The surface considered here combines several strands, a short stretch of helix and the neighbouring loops of the 2Fe-2S ferredoxin-type domain of subunit E of Escherichia coli 1,2-phenylacetyl-CoA epoxidase. The binder is an antibody Fv.

Target sequence: QKVTVRQDGRDREIVLNADDESILDAALRQGADLPYACKGGVCATCKCKVLRGKVAMETNYSLEPDELAAGYVLSCQALPLTSDVVVDFDAKG

Starting design: VH: EVQLVQSGAEVKKPGESLKISCKGSGYTSTDDLIGWVRQMPGKGLEWMGDIELDYSETYYSEKFKVQVTISADKSISTAYLQWSSLKASDTAMYYCARDDVGRHEILHYWGQGTLVTVSS VL: DIVMTQTPLSLSVTPGQPASISCRSSQSFDEYGENGALHWYLQKPGQSPQLLIYELSNRAEGVPDRFSGSGSGTDFTLKISRVEAEDVGVYYCMQSLELPLTFGQGTKVEIK

A model of the two together, with the target as the first chain:
């Protein structure tokens, strides 16, 4: 499963394997320098905006309904549901 | 108010090139997707593809991937749809539509359409 | 690609009567929990399409409350509780669950 991760004006292709627990974990394993703190869904440090595709989140205690409606997800809790996922860590809001 | 203004109707011959435009105004979103939709005479709507303006990233419906080129100039908030060699079967109405990127892609705002007629 | 199938393709309605349009997808939206990836458009005669219902059940700005959308899984419905003359045109559903975006074939609504 592949996910495009946009950060600092550049796109990086991240490959998830069966052992990756999230988009964030897969990206960090592959050398991306992405923001995180708790990895537990209780803070918003790993927040990113989904520009394409769909993701599932296991846990979300920090994103408000209006942020979800705008396409934000917690990358530390998210896994791709579709093959065309693009997430953007540059979106501020 | 959000507006999409498309370039005027075109009458062309087979084999000619064409580039039509869609200029957006009245919005301040940080992300823009401009999509193109074809409607052949008397037929339904077909999504052709779109472009994300900030990175000029395109997605094409497979049906249209080699038929057209989608491009943009974000400095003037304009998307383009372009043929290198028109065919009579390209005769159709072409709409652009804008999506403020959110949880789901929604073709929220539509241009007035550009009628392209290709005949010998 | 996800195929969206509308029924009926044509509908002739006495003014003031209800109308119902069905849209069925080739792929279930429930698997993703994304029933909100379904939208409805109206193309009035001679006009561009306009957004009618977005994210399953939300009316676009200016759309009267006689229009409602519902559904889940593979089956979605647009209802008009009391059809008026201004409602004539072609109605399309569209899915944004997965690229490419796809429309139903359209349902032409007329007044008889």
């Amino acid at each position: 499963q592949k996910v495009t991760v946009r950060q600092d004006g550049r796109d990086r292709e991240i490959v998830l394997n069966a052992d990756d627990e999230s988009i964030l974990d897969a990206a960090l394993r592959q050398g991306a320098d992405l923001p995180y703190a708790c990895k537990g869904g209780v803070c918003a440090t790993c927040k990113c905006k989904v520009l394409r595709g769909k993701v599932a989140m296991e846990t979300n205690y920090s994103l408000e309904p209006d942020e979800l409606a705008a396409g934000y997800v917690l990358s530390c809790q998210a896994l791709p549901l579709t093959s065309d996922v693009v997430v953007d860590f540059d979106a501020k809001g | 108010e959000v507006q999409l203004v498309q370039s005027g109707a075109e009458v062309k011959k087979p084999g000619e090139s064409l580039k039509i435009s869609c200029k957006g105004s009245g919005y301040t979103s940080t992300d823009d997707l401009i999509g193109w939709v074809r409607q052949m005479p008397g037929k339904g709507l077909e999504w052709m593809g779109d472009i994300e303006l900030d990175y000029s990233e395109t997605y094409y419906s497979e049906k249209f991937k080699v038929q057209v080129t989608i491009s943009a100039d974000k400095s003037i908030s304009t998307a383009y749809l372009q043929w290198s060699s028109l065919k009579a079967s390209d005769t159709a109405m072409y709409y652009c539509a804008r999506d403020d990127v959110g949880r789901h892609e929604i073709l929220h705002y539509w241009g007035q359409g550009t009628l392209v007629t290709v005949s010998s | 690609d996800i195929v969206m199938t509308q029924t009926p393709l044509s509908l002739s309605v006495t003014p003031g009567q209800p109308a119902s349009i069905s849209c069925r997808s080739s792929q279930s939206f429930d698997e993703y929990g994304e029933n909100g990836a379904l939208h409805w458009y109206l193309q009035k005669p001679g006009q561009s399409p306009q957004l009618l219902i977005y994210e399953l059940s939300n009316r676009a700005e200016g759309v009267p409350d006689r229009f409602s959308g519902s559904g889940s899984g593979t089956d979605f419905t647009l209802k008009i509780s009391r059809v008026e003359a201004e409602d004539v045109g072609v109605y399309y559903c569209m899915q944004s669950l997965e690229l490419p975006l796809t429309f139903g074939q359209g349902t032409k609504v007329e007044i008889k």

All structures and outcomes below come from computation, and none is measured. Binder residues are marked HC (heavy chain) or LC (light chain), and numbering is sequential along each chain. Each variant is built on the baseline, the best design so far, and compared with it.

The first variant combines HC p.Glu57His, HC p.Arg103Leu, LC p.Tyr32Phe and LC p.Leu97Phe. The starting design cannot be placed reliably on the target, so the original contacts are unknown. For this variant, the predicted affinity declines. Its placement is also uncertain, and no single change can be blamed.

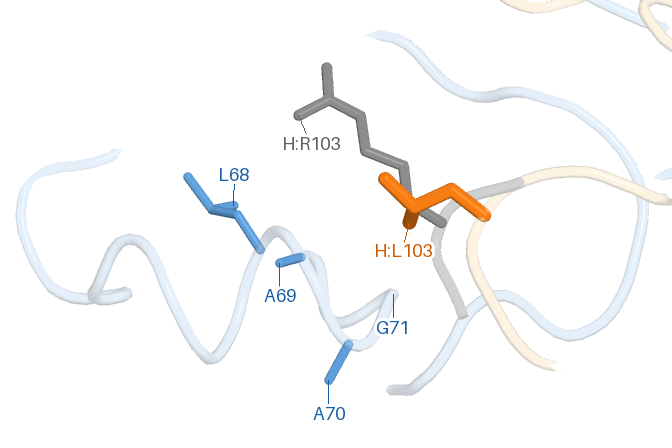
HC p.Arg103Leu is shown with target Leu68 to Gly71, with the old side chain gray, the new one orange and the target residues blue. Each close-up shows one of several predicted models, with close polar atoms joined by dashes; the text follows the consensus of the predictions, so the two can differ.

HC p.Arg103Leu alone replaces a CDR-H3 arginine whose partners are unknown. This variant should bind the target less tightly than the baseline. No dependable structure emerges to explain why.

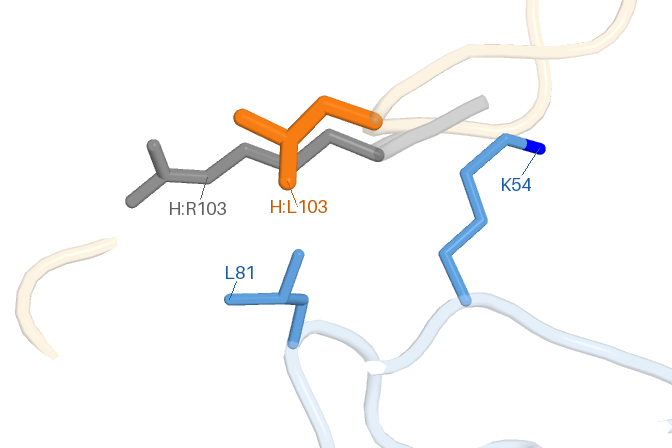
HC p.Arg103Leu is shown with target Lys54 and Leu81, the old binder superposed on the new pose.

HC p.Arg103Val puts a smaller, branched side chain at the same position. Carrying it, the modelled complex appears about as stable as the baseline. The binding mode remains unresolved, and the arginine is kept.

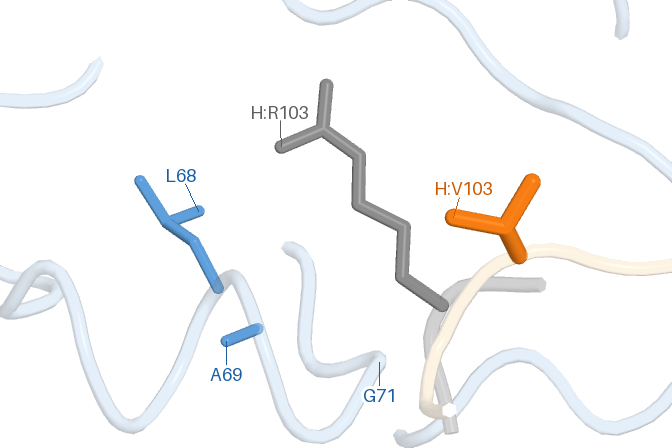
HC p.Arg103Val is shown with target Leu68, Ala69 and Gly71.

HC p.Asp31Gln, HC p.Asp50Glu, HC p.Arg103Ile and LC p.Ala37Tyr alter four loops, again at residues without assignable contacts. In silico, they should together lower affinity for the target. The pose is too uncertain to suggest a cause, and the starting design remains the baseline.

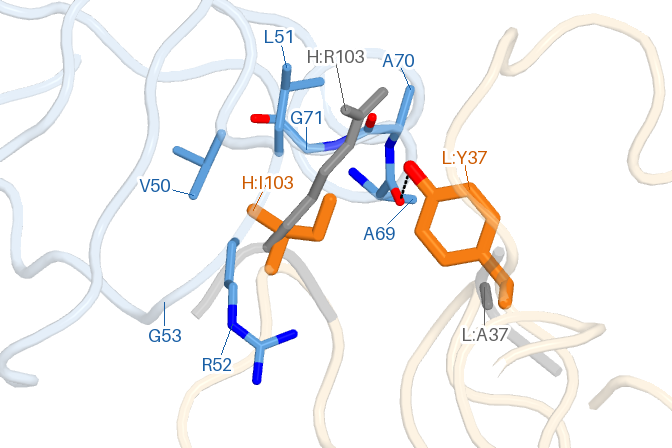
HC p.Arg103Ile and LC p.Ala37Tyr are shown with target Val50 to Gly53 and Ala69 to Gly71, the old binder superposed on the new pose.

HC p.Glu57Asp in CDR-H2 and HC p.His104Pro in CDR-H3 likewise replace residues with unknown partners. Compared with the baseline, the pair produces far tighter predicted binding and is carried forward. In the now credible pose, HC Asp57 forms a salt bridge with target Arg6, and HC Pro104 rests against target Leu51 and Arg52. Proline may both restrain the loop and offer this strand a compact nonpolar surface, although this variant cannot separate the two changes.

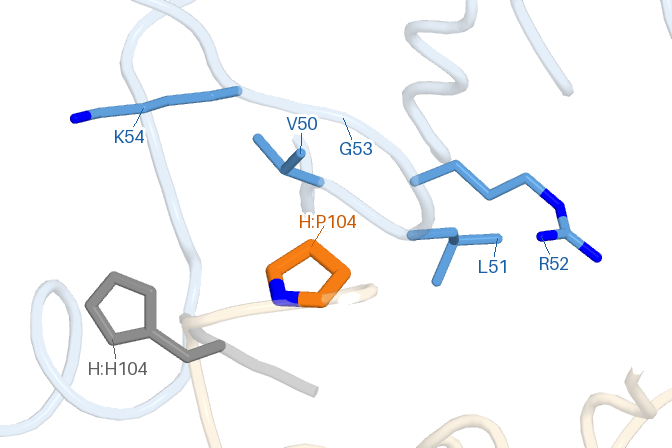
HC p.His104Pro is shown with target Val50 to Lys54.

HC p.Val101Pro replaces a CDR-H3 valine that lies against target Ala70. The variant's modelled affinity probably rises above that of the baseline, which it replaces. Proline keeps the contact, while neighbouring HC Gly102 gains a backbone-to-backbone hydrogen bond with target Ala69. HC Asp31 also settles against target Lys49, and HC Tyr55 against target Asp88. The ring plausibly favors a loop shape that suits the target helix.

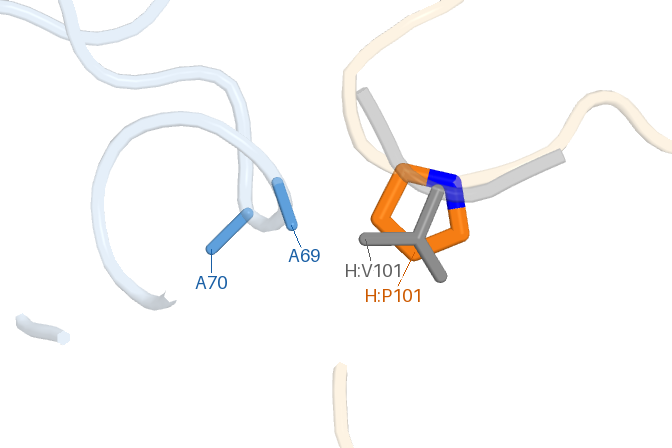
HC p.Val101Pro is shown with target Ala69 and Ala70.

The next variant carries HC p.Ser29Phe, HC p.Leu33Asn, HC p.Glu52Gln and LC p.Gly36Ala. Beforehand, HC Leu33 lies against target Arg52, HC Ser29 and LC Gly36 graze target Lys49 and Lys54 respectively, and HC Glu52 has no stable partner. The predicted affinity improves, and all four changes enter the baseline. HC Asn33 only brushes target Leu51 and Arg52, HC Gln52 grazes target Leu51, and the other two make no lasting contact. Elsewhere, HC Tyr55 gains packing with target Leu51, while HC Asp54 approaches the similarly charged target Asp88. The benefit may be indirect and cannot be assigned to one change.

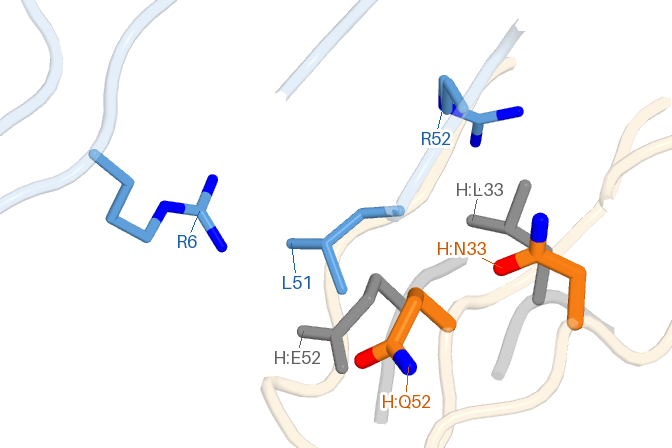
HC p.Leu33Asn and HC p.Glu52Gln are shown with target Arg6, Leu51 and Arg52.

HC p.Ile106Thr alters a CDR-H3 residue with no persistent target contact. This variant is expected to bind less tightly than the baseline and is set aside. Threonine finds no partner either. LC Asn35 gains a backbone hydrogen bond to target Lys54, but HC Pro101, HC Pro104 and HC Glu105 lose packing with target Ala70, Val50 and Arg52 respectively. Isoleucine may therefore support the loop from within.

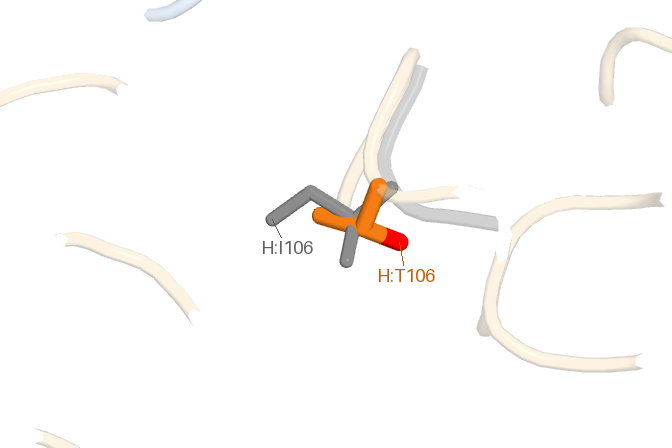
HC p.Ile106Thr is shown, with no target residue near enough to draw.

HC p.Glu105Gly replaces a glutamate that packs against target Arg52 and forms a salt bridge with it, hydrogen-bonds to the backbone of target Gly53, and lies near the acidic target Asp84. Carrying this change, the modelled complex appears far less stable than the baseline, so glutamate stays. Glycine holds no steady contact, and despite some gains elsewhere, the binder loses its hydrogen bond to target Ala69 and packing contacts with target Lys49 and Val50. Loss of the charge pair, perhaps with added loop flexibility, is the likely cause.

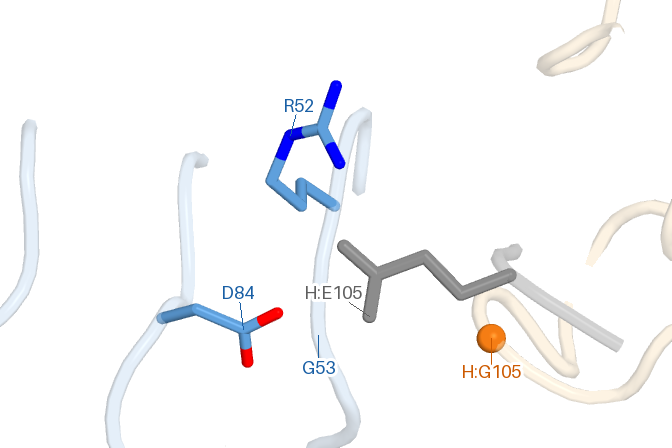
HC p.Glu105Gly is shown with target Arg52, Gly53 and Asp84.

HC p.Arg103Leu recurs on the present baseline, where the arginine has no steady partner. In silico, it should lower affinity slightly, and it is not kept. Leucine just reaches target Lys54. HC Gln52 gains a hydrogen bond to target Arg6, among other shifts, while LC Tyr32 loses packing with target Leu81 and Thr82. These mixed effects offer no clear explanation.

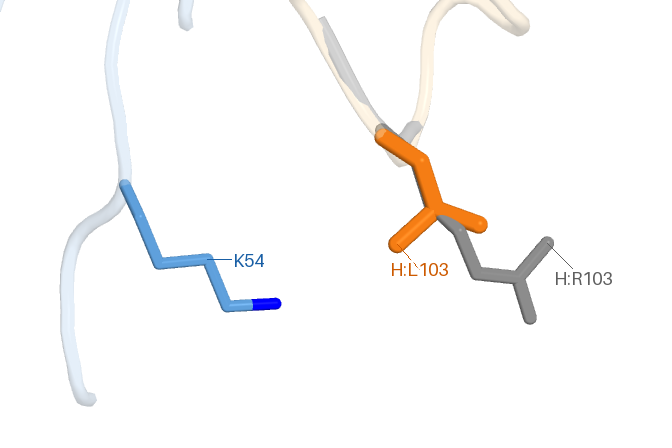
HC p.Arg103Leu is shown with target Lys54.

LC p.Ser96Asp replaces a CDR-L3 serine that skims target Thr82 and Asp84. Compared with the baseline, it produces roughly equivalent predicted binding, and serine is retained. Aspartate touches the same residues just as lightly, perhaps too lightly for its charge to matter. The hydrogen bond from HC Glu105 to target Gly53 disappears without evident cost.

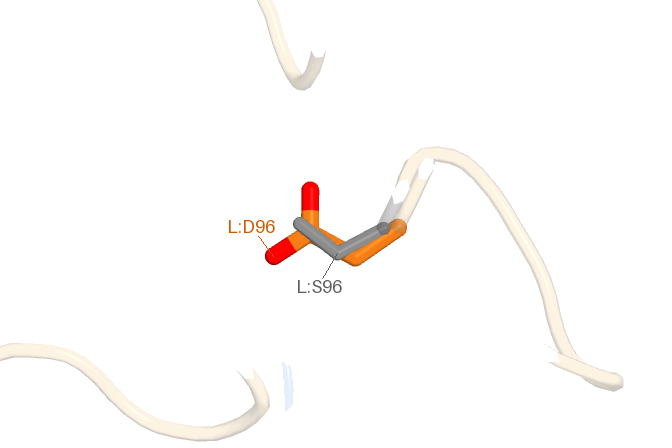
LC p.Ser96Asp is shown, with no target residue near enough to draw.

HC p.Asp31Trp with LC p.Ser96Tyr replaces that same serine and an aspartate that packs and pairs its charge with target Lys49. The variant's computed affinity probably stays level with the baseline, which is retained. HC Trp31 lies against target Lys49 without the salt bridge, and LC Tyr96 meets target Lys54 and Thr82. CDR-H3 loses contacts with target Ala69 and Ala70, so gains and losses may cancel.

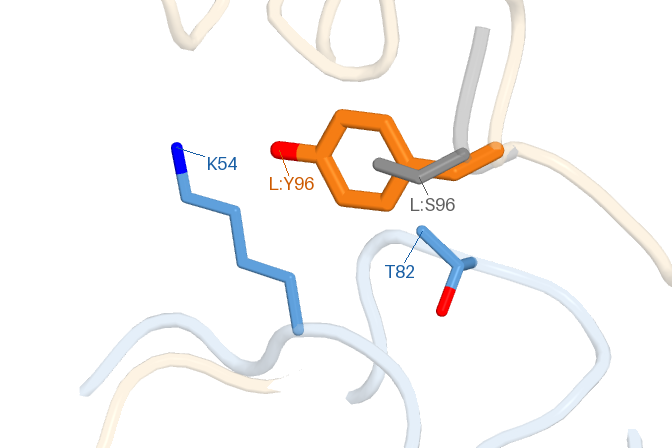
LC p.Ser96Tyr is shown with target Lys54 and Thr82.

LC p.Gly33Gln and LC p.Asn58Lys affect CDR-L1 and CDR-L2 residues that make no lasting target contact. For this variant, the predicted affinity declines, and neither change is kept. LC Gln33 grazes target Leu81, and LC Lys58 remains unengaged. HC Asp31 and HC Asp54 gain salt bridges with target Lys92, but CDR-H3 loses contacts with target Val50, Arg52 and Gly53, which suggests an unfavorable shift of the pose.

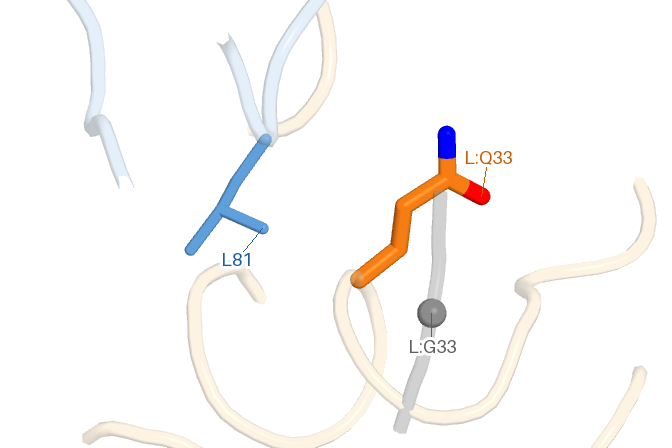
LC p.Gly33Gln is shown with target Leu81, the old binder superposed on the new pose.

HC p.Pro104His restores the original residue where proline lies along target Val50, Leu51 and Arg52. This variant is expected to bind less tightly than the baseline, so proline stays. Histidine covers the same residues, reaches target Gly53 and hydrogen-bonds to the backbone of target Val50. However, HC Gly102 loses its bond to target Ala69, and HC Glu105 its packing with target Arg52. Proline's restraint of the loop seems to outweigh the extra contacts.

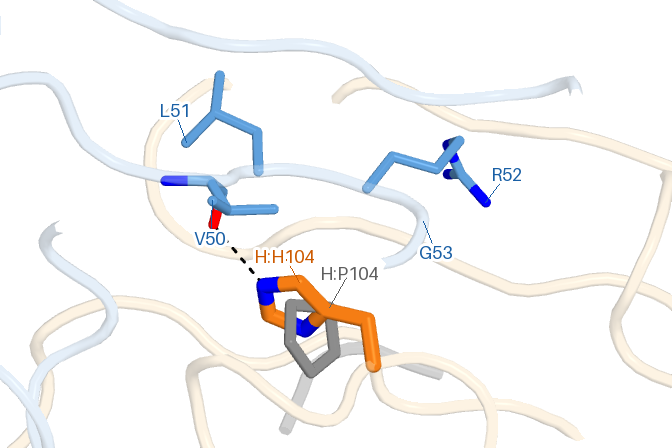
HC p.Pro104His is shown with target Val50 to Gly53.

LC p.Tyr32Arg replaces a CDR-L1 tyrosine that rests against target Gln1, Leu81, Thr82 and Ser83. Carrying it, the modelled complex appears about as stable as the baseline, which stands. Arginine merely brushes target Leu81, suggesting that the tyrosine's broad contact contributes little overall.

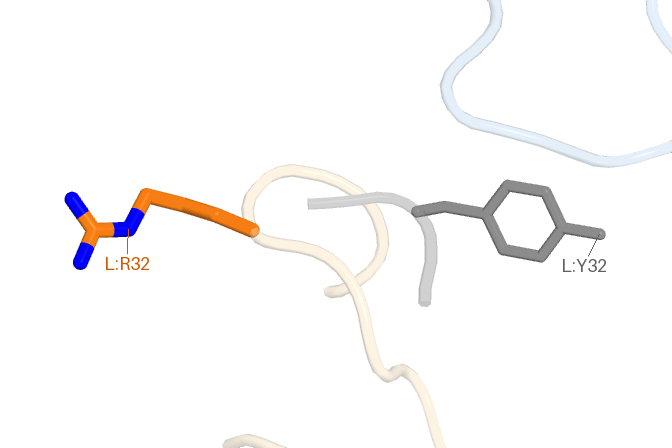
LC p.Tyr32Arg is shown with the old binder superposed on the new pose and no target residue near enough to draw.

The best design overall carries HC p.Ser29Phe, HC p.Leu33Asn, HC p.Glu52Gln, HC p.Glu57Asp, HC p.Val101Pro, HC p.His104Pro and LC p.Gly36Ala. It is predicted to bind far better than the starting design, with moderate confidence in the interface.

Final design: VH: EVQLVQSGAEVKKPGESLKISCKGSGYTFTDDNIGWVRQMPGKGLEWMGDIQLDYSDTYYSEKFKVQVTISADKSISTAYLQWSSLKASDTAMYYCARDDPGRPEILHYWGQGTLVTVSS VL: DIVMTQTPLSLSVTPGQPASISCRSSQSFDEYGENAALHWYLQKPGQSPQLLIYELSNRAEGVPDRFSGSGSGTDFTLKISRVEAEDVGVYYCMQSLELPLTFGQGTKVEIK

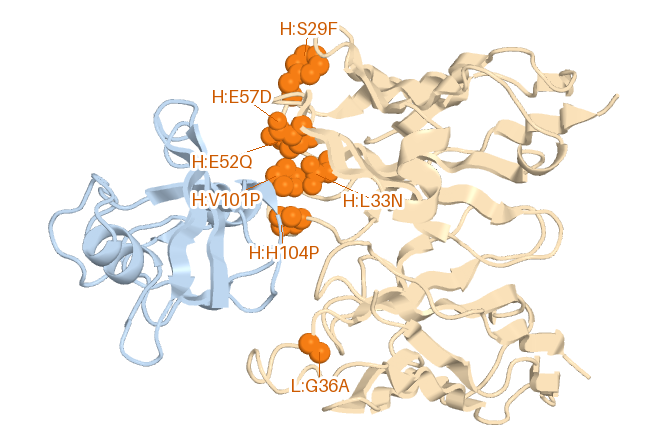
The final complex is shown with the target pale blue, the binder pale orange and the side chains that differ from the start as orange spheres.

The predictions chiefly favor a restrained CDR-H3, with proline at HC 101 against target Ala70, proline at HC 104 along target Val50 to Arg52, and glutamate at HC 105 paired with target Arg52. Around this core, acidic side chains meet basic ones: HC Asp31, HC Asp50, HC Asp57 and LC Glu55 pair with target Lys49, Arg52, Arg6 and Lys54 respectively. HC Tyr55 covers target Leu51, and LC Leu97 and LC Leu99 lie along the target loop from Thr82 to Asp84, although none of these surrounding positions is tested alone.

LC 32 and LC 96 appear more tolerant. The predictions disfavor glycine at HC 105 most strongly, and also histidine at HC 104, threonine at HC 106 and leucine at HC 103. Preserving the shape of CDR-H3 and its charge pair with target Arg52 appears to matter more than adding contacts.